Biochemist: This site on a lactococcin 972 family bacteriocin from Alloscardovia omnicolens mixes greasy isoleucine and aromatic side chains with charged ones. How does an antibody Fv cover the former without stranding the latter?

The target sequence: MLISLIPISSASAAEAWPNEGGHWIYGAIFPQAYSNYYHANRCHGSTVAASNKRLRTVDIAPGKWAEAHIWWYEGTAQYYYRVC

The starting Fv: VH: EVQLVESGGGLVQPDGSLRLSCAVSGYSFRRAFNMNWIRQAPGKGLEWVASVFGFTNKNYNPSVKGRITISRDDSKNTFYLQMNSLRAEDTAVYYCARPMIYFSSDDDEVWGQGTLVTVSS VL: DIQLTQSPSSLSASVGDRVTITCRASQSVNEDGIDFLNWYQQKPGKAPKLLIYAASRLQSGVPSRFSGSGSGTDFTLTISSLQPEDFATYYCQQLQEDYNTFGQGTKVEIK

Structural biologist: Every structure and binding outcome here is a computational prediction, not a measurement. Numbering runs sequentially along each chain. Each mutant is built on and compared with the baseline, the best design so far.

Biochemist: Take light-chain Tyr53 to Asn with Leu95 to Lys. Both original residues rest against target Phe30. True or false: predicted binding changes very little.

Structural biologist: False; it deteriorates sharply, and no reliable complex emerges. Polar replacements probably make poor neighbours for a phenyl ring.

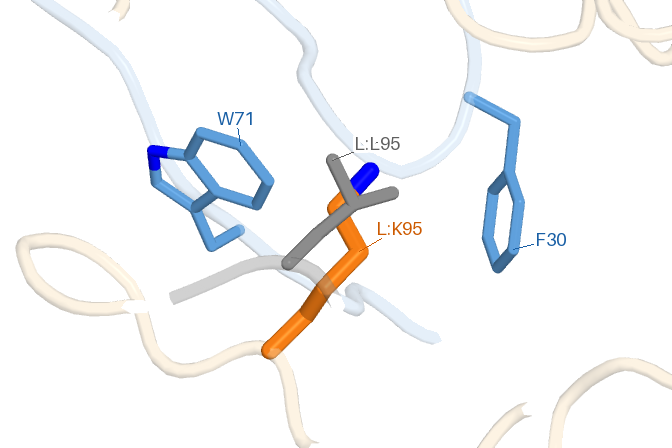
Light-chain Leu95 to Lys near target Phe30 and Trp71, with the old side chain gray, the new one orange and target residues blue. In every panel, a dashed line is a polar contact in that particular model; the description keeps to bonds found in a majority of the models.

Biochemist: Now heavy-chain Arg30 to Asn and Thr56 to Arg, plus light-chain Glu31 to Phe. The originals respectively touch target Glu15, hydrogen-bond to Glu67 and graze Trp71. What is the net effect?

Structural biologist: A large predicted loss, with no trustworthy pose. Arginine might seem to suit Glu67, but could be too long to replace threonine's close hydrogen bonds.

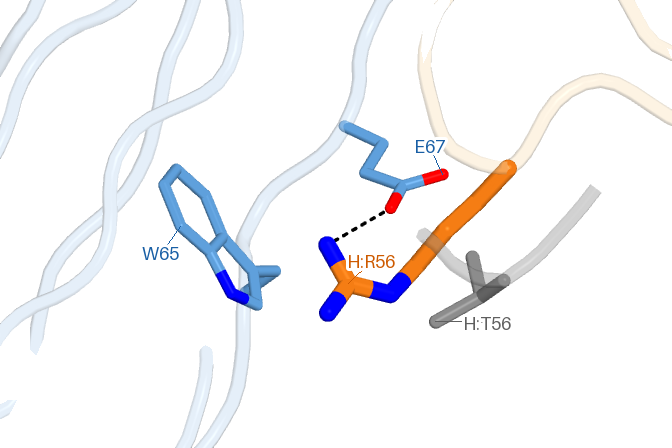
Heavy-chain Thr56 to Arg near target Trp65 and Glu67.

Biochemist: Heavy-chain Pro99, against target Ile29, goes to Asn, and light-chain Leu95, against Phe30, to Phe. Stronger or weaker?

Structural biologist: Much weaker, by prediction, and the docking is uncertain. Losing proline's rigidity or crowding Phe30 could each be responsible.

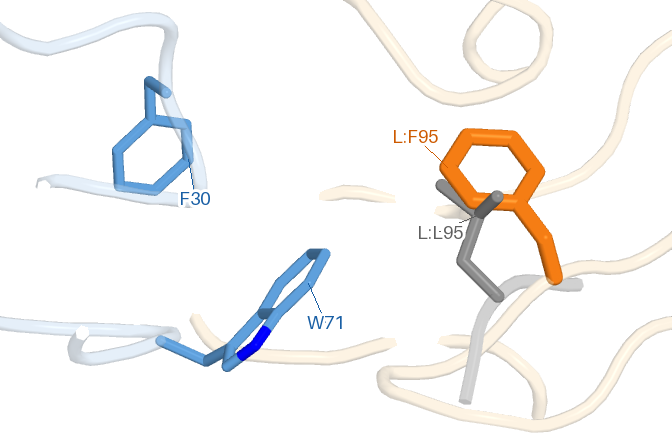
Light-chain Leu95 to Phe near target Phe30 and Trp71.

Biochemist: Consider heavy-chain Pro99 to Tyr and Ile101 to Glu. Both originals contact target Ile29, and the isoleucine also meets Ser12. Would dropping this mutant mean missing a better binder?

Structural biologist: No, predicted binding declines steeply, leaving no dependable pose. Extra bulk and a charge beside Ile29 plausibly spoil the fit.

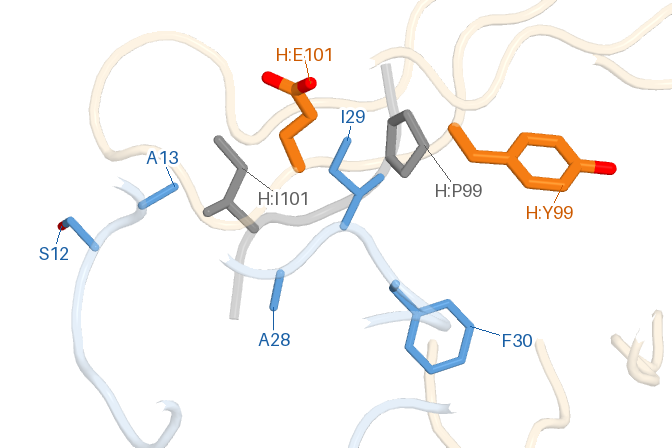
Heavy-chain Ile101 to Glu and Pro99 to Tyr near target Ser12, Ala13, Ile29 and Phe30.

Biochemist: Heavy-chain Met100 lies against target Phe30, with a backbone hydrogen bond to it, and light-chain Gln96 brushes Trp71. Your best estimate for Met100 to Leu with Gln96 to Thr?

Structural biologist: Binding weakens greatly, by this estimate, and the model cannot place the antibody confidently. Branched leucine may fit less readily than flexible methionine, though neither substitution is isolated.

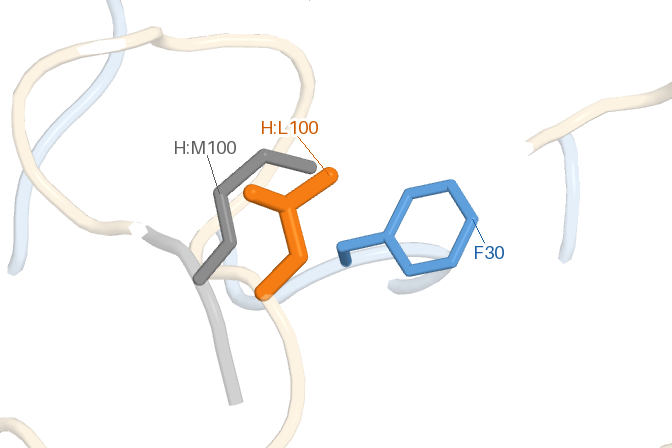
Heavy-chain Met100 to Leu near target Phe30.

Biochemist: Try heavy-chain Tyr102 to Phe with light-chain Ala54 to Glu. The tyrosine's backbone bonds to target Ala28, and it contacts Ala28 through Pro31 and Trp72; the alanine grazes Phe30. Is the effect on affinity positive, negative or null?

Structural biologist: Strongly negative in the prediction, without a credible pose. I suspect the charge beside Phe30, but cannot exclude the lost hydroxyl.

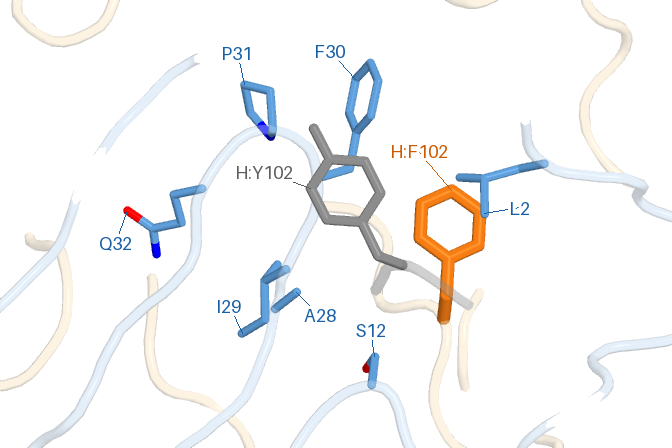
Heavy-chain Tyr102 to Phe near target Ala28, Ile29, Phe30 and Pro31.

Biochemist: Now heavy-chain Tyr102 goes to Leu, and Phe55 to Pro. That phenylalanine covers target Ile25 and Trp65, and its backbone bonds to Glu67. True or false: predicted binding changes very little.

Structural biologist: False; it improves, and this becomes the baseline. Leu102 keeps the backbone bond and contacts target Ala28, Phe30 and Tyr73. Pro55 loses its hydrogen bond but nestles against Ile25, Asn36, Trp65 and Glu67, while light-chain Glu97 gains a hydrogen bond to target Trp71. Smaller nonpolar residues may let the loops seat better.

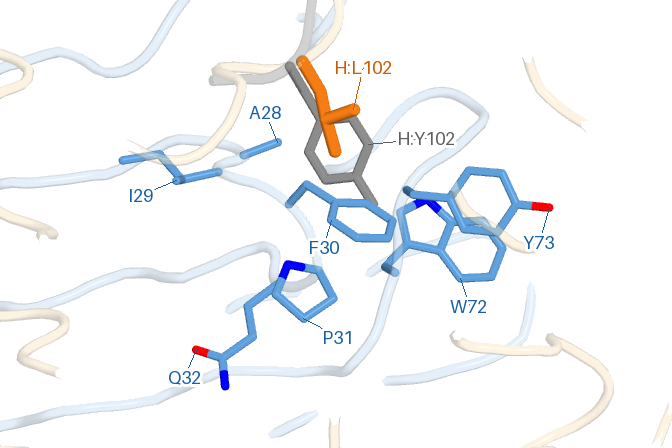
Heavy-chain Tyr102 to Leu near target Ala28, Phe30, Trp72 and Tyr73.

Biochemist: Heavy-chain Ile101 now touches target Ser12, Ala13 and Ile29, and light-chain Gln96 skims Trp71. What is the net effect of Ile101 to Tyr with Gln96 to Ser?

Structural biologist: A net loss in predicted binding. Both replacements keep the same partners, so the contacts offer no explanation.

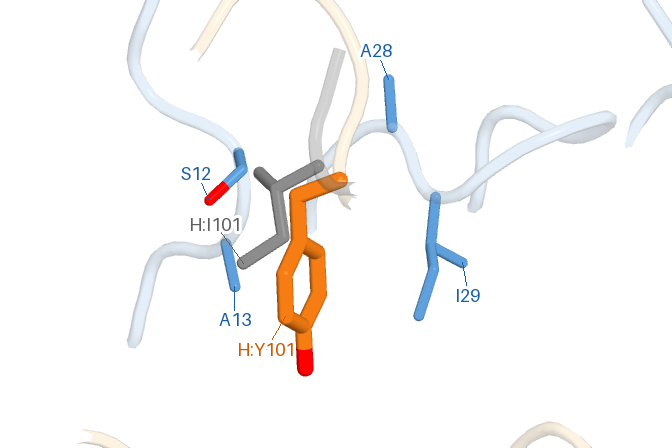
Heavy-chain Ile101 to Tyr near target Ser12, Ala13 and Ile29.

Biochemist: Take heavy-chain Arg31 to Phe and Phe33 to Leu, plus light-chain Tyr53 to Glu. The originals meet target Ala13, Ile25 and Phe30, respectively. Stronger or weaker?

Structural biologist: Far weaker, as modelled. Neither new heavy-chain residue holds a steady contact, and light-chain Glu97 loses its bond to target Trp71. Light-chain Glu53 still touches Phe30, but a carboxylate probably suits that ring poorly.

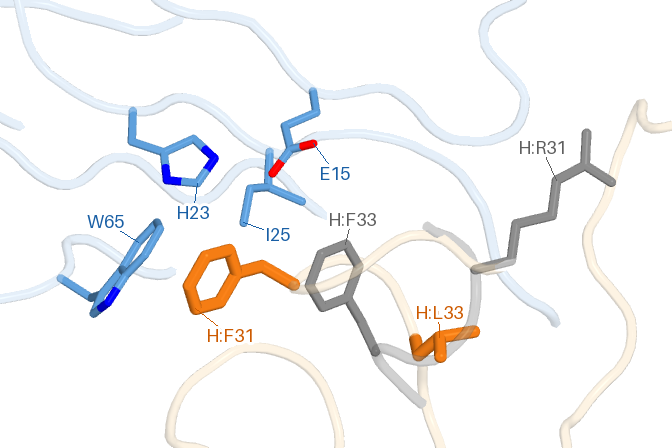
Heavy-chain Arg31 to Phe and Phe33 to Leu near target Glu15, Ile25 and Trp65, with the old binder laid onto the new pose.

Biochemist: Next come heavy-chain Arg31 to Gly, Phe53 to Leu and Thr56 to Ser. The originals touch target Ala13, lean on Gln32 and hydrogen-bond to Glu67, respectively. Would dropping this mutant mean missing a better binder?

Structural biologist: Yes, it is predicted to bind better and becomes the baseline. Ser56 bonds to target Glu67 through both side chain and backbone. Gly31 only brushes Glu15 and Ile25, and Leu53 grazes Gln32. Trimming bulk may ease the hydrogen bonding, although the credit cannot be divided.

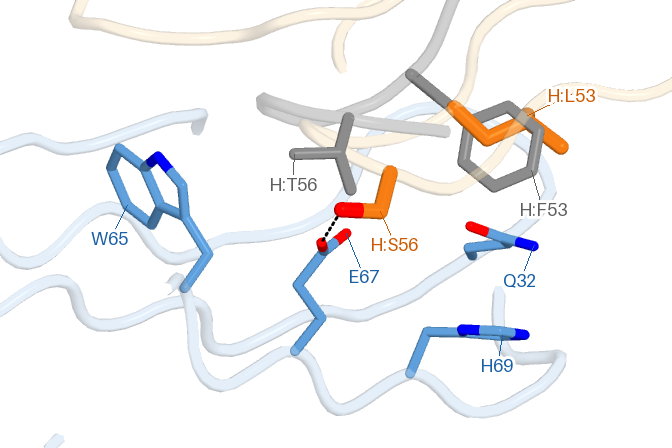
Heavy-chain Thr56 to Ser and Phe53 to Leu near target Gln32, Trp65, Glu67 and His69.

Biochemist: Heavy-chain Phe33 sits against target Ile25 and Trp65, and Asn34 against Ile29. Your best estimate for Phe33 to Val with Asn34 to Ile?

Structural biologist: Binding weakens, by this estimate. Ile34 touches target Ile29 and Tyr34, but Val33 has no stable contact and is probably too short. Heavy-chain Arg30 also leaves target Ala13 and Ala14, and heavy-chain Leu102 leaves Tyr73.

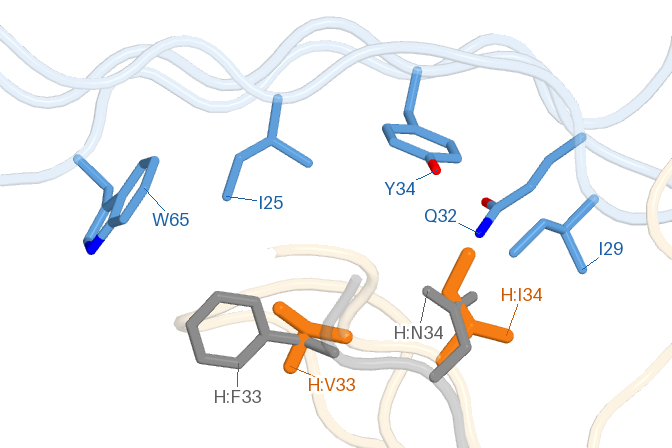
Heavy-chain Asn34 to Ile and Phe33 to Val near target Ile25, Ile29, Tyr34 and Trp65.

Biochemist: Heavy-chain Pro99, on target Ile29, goes to Phe. Light-chain Leu95, now against Phe30, Pro31 and Trp71, goes to Asn. Positive, negative or null?

Structural biologist: Heavily negative for predicted affinity, with no convincing pose. Every mutant altering either position fares this way, suggesting a tight nonpolar fit, though neither is changed alone.

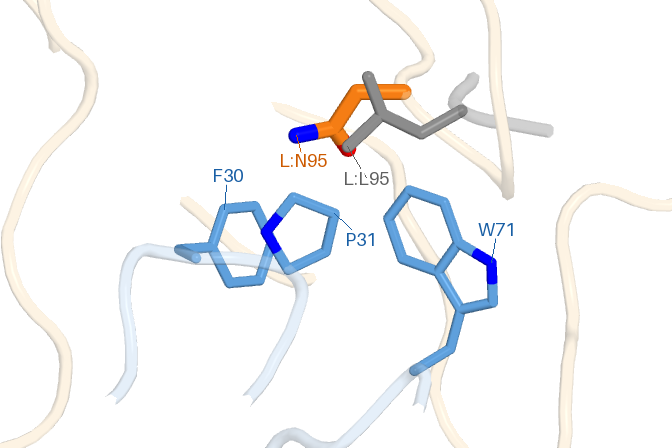
Light-chain Leu95 to Asn near target Phe30, Pro31 and Trp71.

Biochemist: Pair heavy-chain Ile101 to Tyr with Phe103 to Asp. The isoleucine contacts target Ser12 and Ile29; the phenylalanine, Ser10, Ala28 and Glu74. True or false: predicted binding changes very little.

Structural biologist: False; it improves, and both substitutions enter the baseline. Tyr101 covers target Ala13 and Ile29, Asp103 meets Ser12, and heavy-chain Leu53 settles onto target Gln32. Tyr101 also appears in a weaker mutant, so its value may depend on context, perhaps on room freed by Asp103.

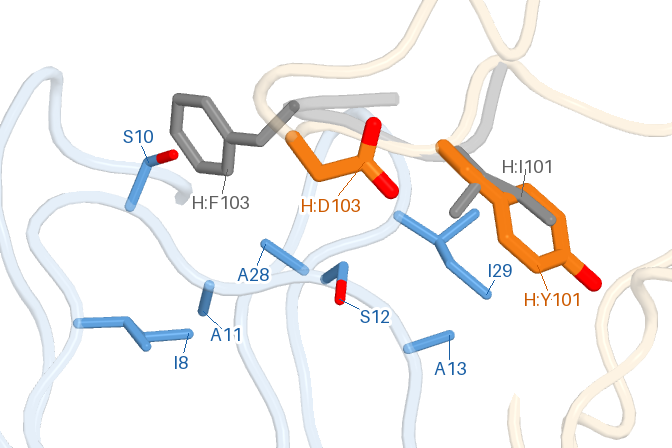
Heavy-chain Phe103 to Asp and Ile101 to Tyr near target Ser10, Ser12, Ala13 and Ile29.

Biochemist: Heavy-chain Phe33, on target Ile25 and Trp65, goes to Leu. Light-chain Glu31, now hydrogen-bonded to Trp71, goes to Tyr. What is the net effect?

Structural biologist: A predicted loss. Neither replacement keeps a steady contact, so reach and a hydrogen-bond acceptor both seem to be missing. Light-chain Phe36 gains target Trp72, but heavy-chain Leu53 and Asp103 slip off Gln32 and Ser12.

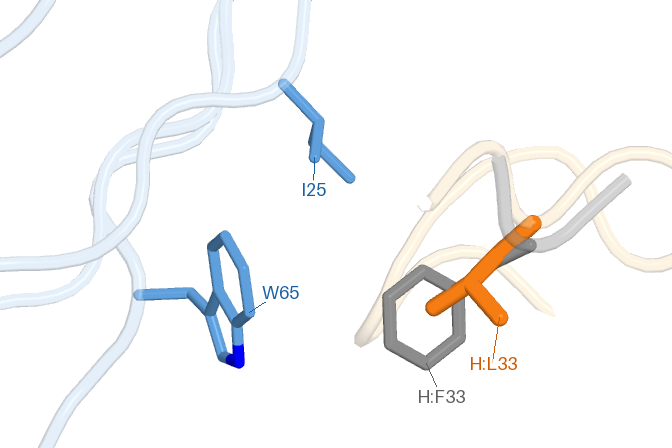
Heavy-chain Phe33 to Leu near target Ile25 and Trp65.

Biochemist: Heavy-chain Ala32, grazing target Ile29 and Tyr34, goes to Pro, and Asp107, with no stable target contact, to Ser. Stronger or weaker?

Structural biologist: Weaker, by prediction. Pro32 meets target Ile25, Ser107 remains out of contact, and light-chain Phe36 gains target Trp72. These contacts don't explain the decline; loop shape might.

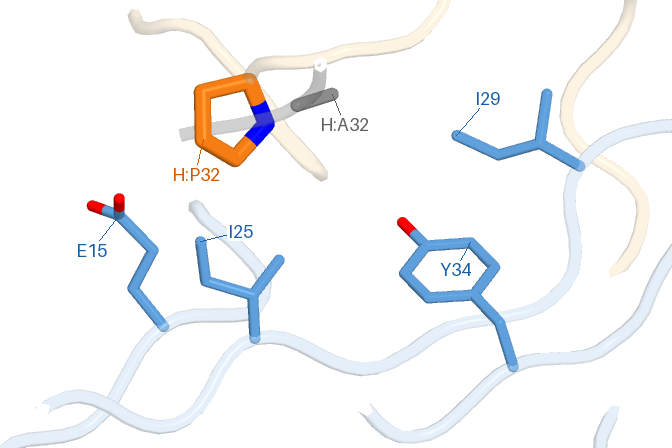
Heavy-chain Ala32 to Pro near target Ile25, Ile29 and Tyr34.

Biochemist: Which design comes out best overall?

Structural biologist: The one carrying heavy-chain Gly31, Leu53, Pro55, Ser56, Tyr101, Leu102 and Asp103, with the light chain unchanged. It is predicted to bind far better than the start, with a confidently modelled interface.

Its sequence: VH: EVQLVESGGGLVQPDGSLRLSCAVSGYSFRGAFNMNWIRQAPGKGLEWVASVLGPSNKNYNPSVKGRITISRDDSKNTFYLQMNSLRAEDTAVYYCARPMYLDSSDDDEVWGQGTLVTVSS VL: DIQLTQSPSSLSASVGDRVTITCRASQSVNEDGIDFLNWYQQKPGKAPKLLIYAASRLQSGVPSRFSGSGSGTDFTLTISSLQPEDFATYYCQQLQEDYNTFGQGTKVEIK

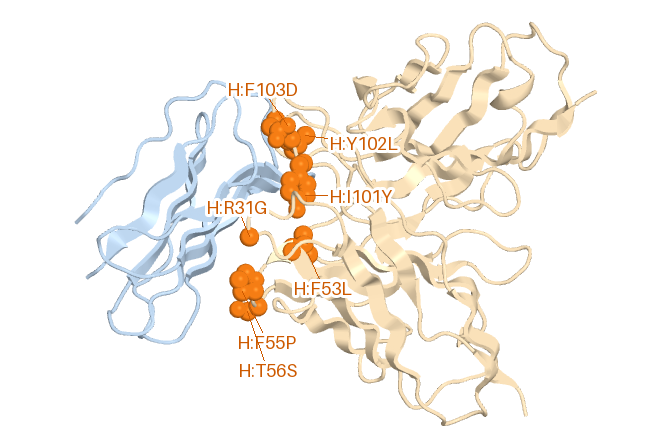
The final complex, with the target pale blue, the binder pale orange and side chains that differ from the start as orange spheres.

Biochemist: So what does this target want?

Structural biologist: The predictions favor snug, uncharged cover for target Ile29 and Phe30: heavy-chain Pro99, Met100, Tyr101 and Leu102, with light-chain Phe36, Tyr53 and Leu95. Heavy-chain Met100 and Leu102 also bond to the target's backbone. Target Ile25 and Trp65 seem to need the reach of heavy-chain Phe33, with compact Pro55 beside Trp65.

Around that core, they favor matched polar partners: a small hydroxyl at heavy-chain 56 for target Glu67, and light-chain Glu31, Asp32, Arg57 and Glu97 for target Trp71, Lys53, Glu74 and His69, respectively. They argue against adding charge beside target Phe30, shortening heavy-chain Phe33, or replacing heavy-chain Pro99 or light-chain Leu95. Because substitutions always come in groups, each preference remains an inference.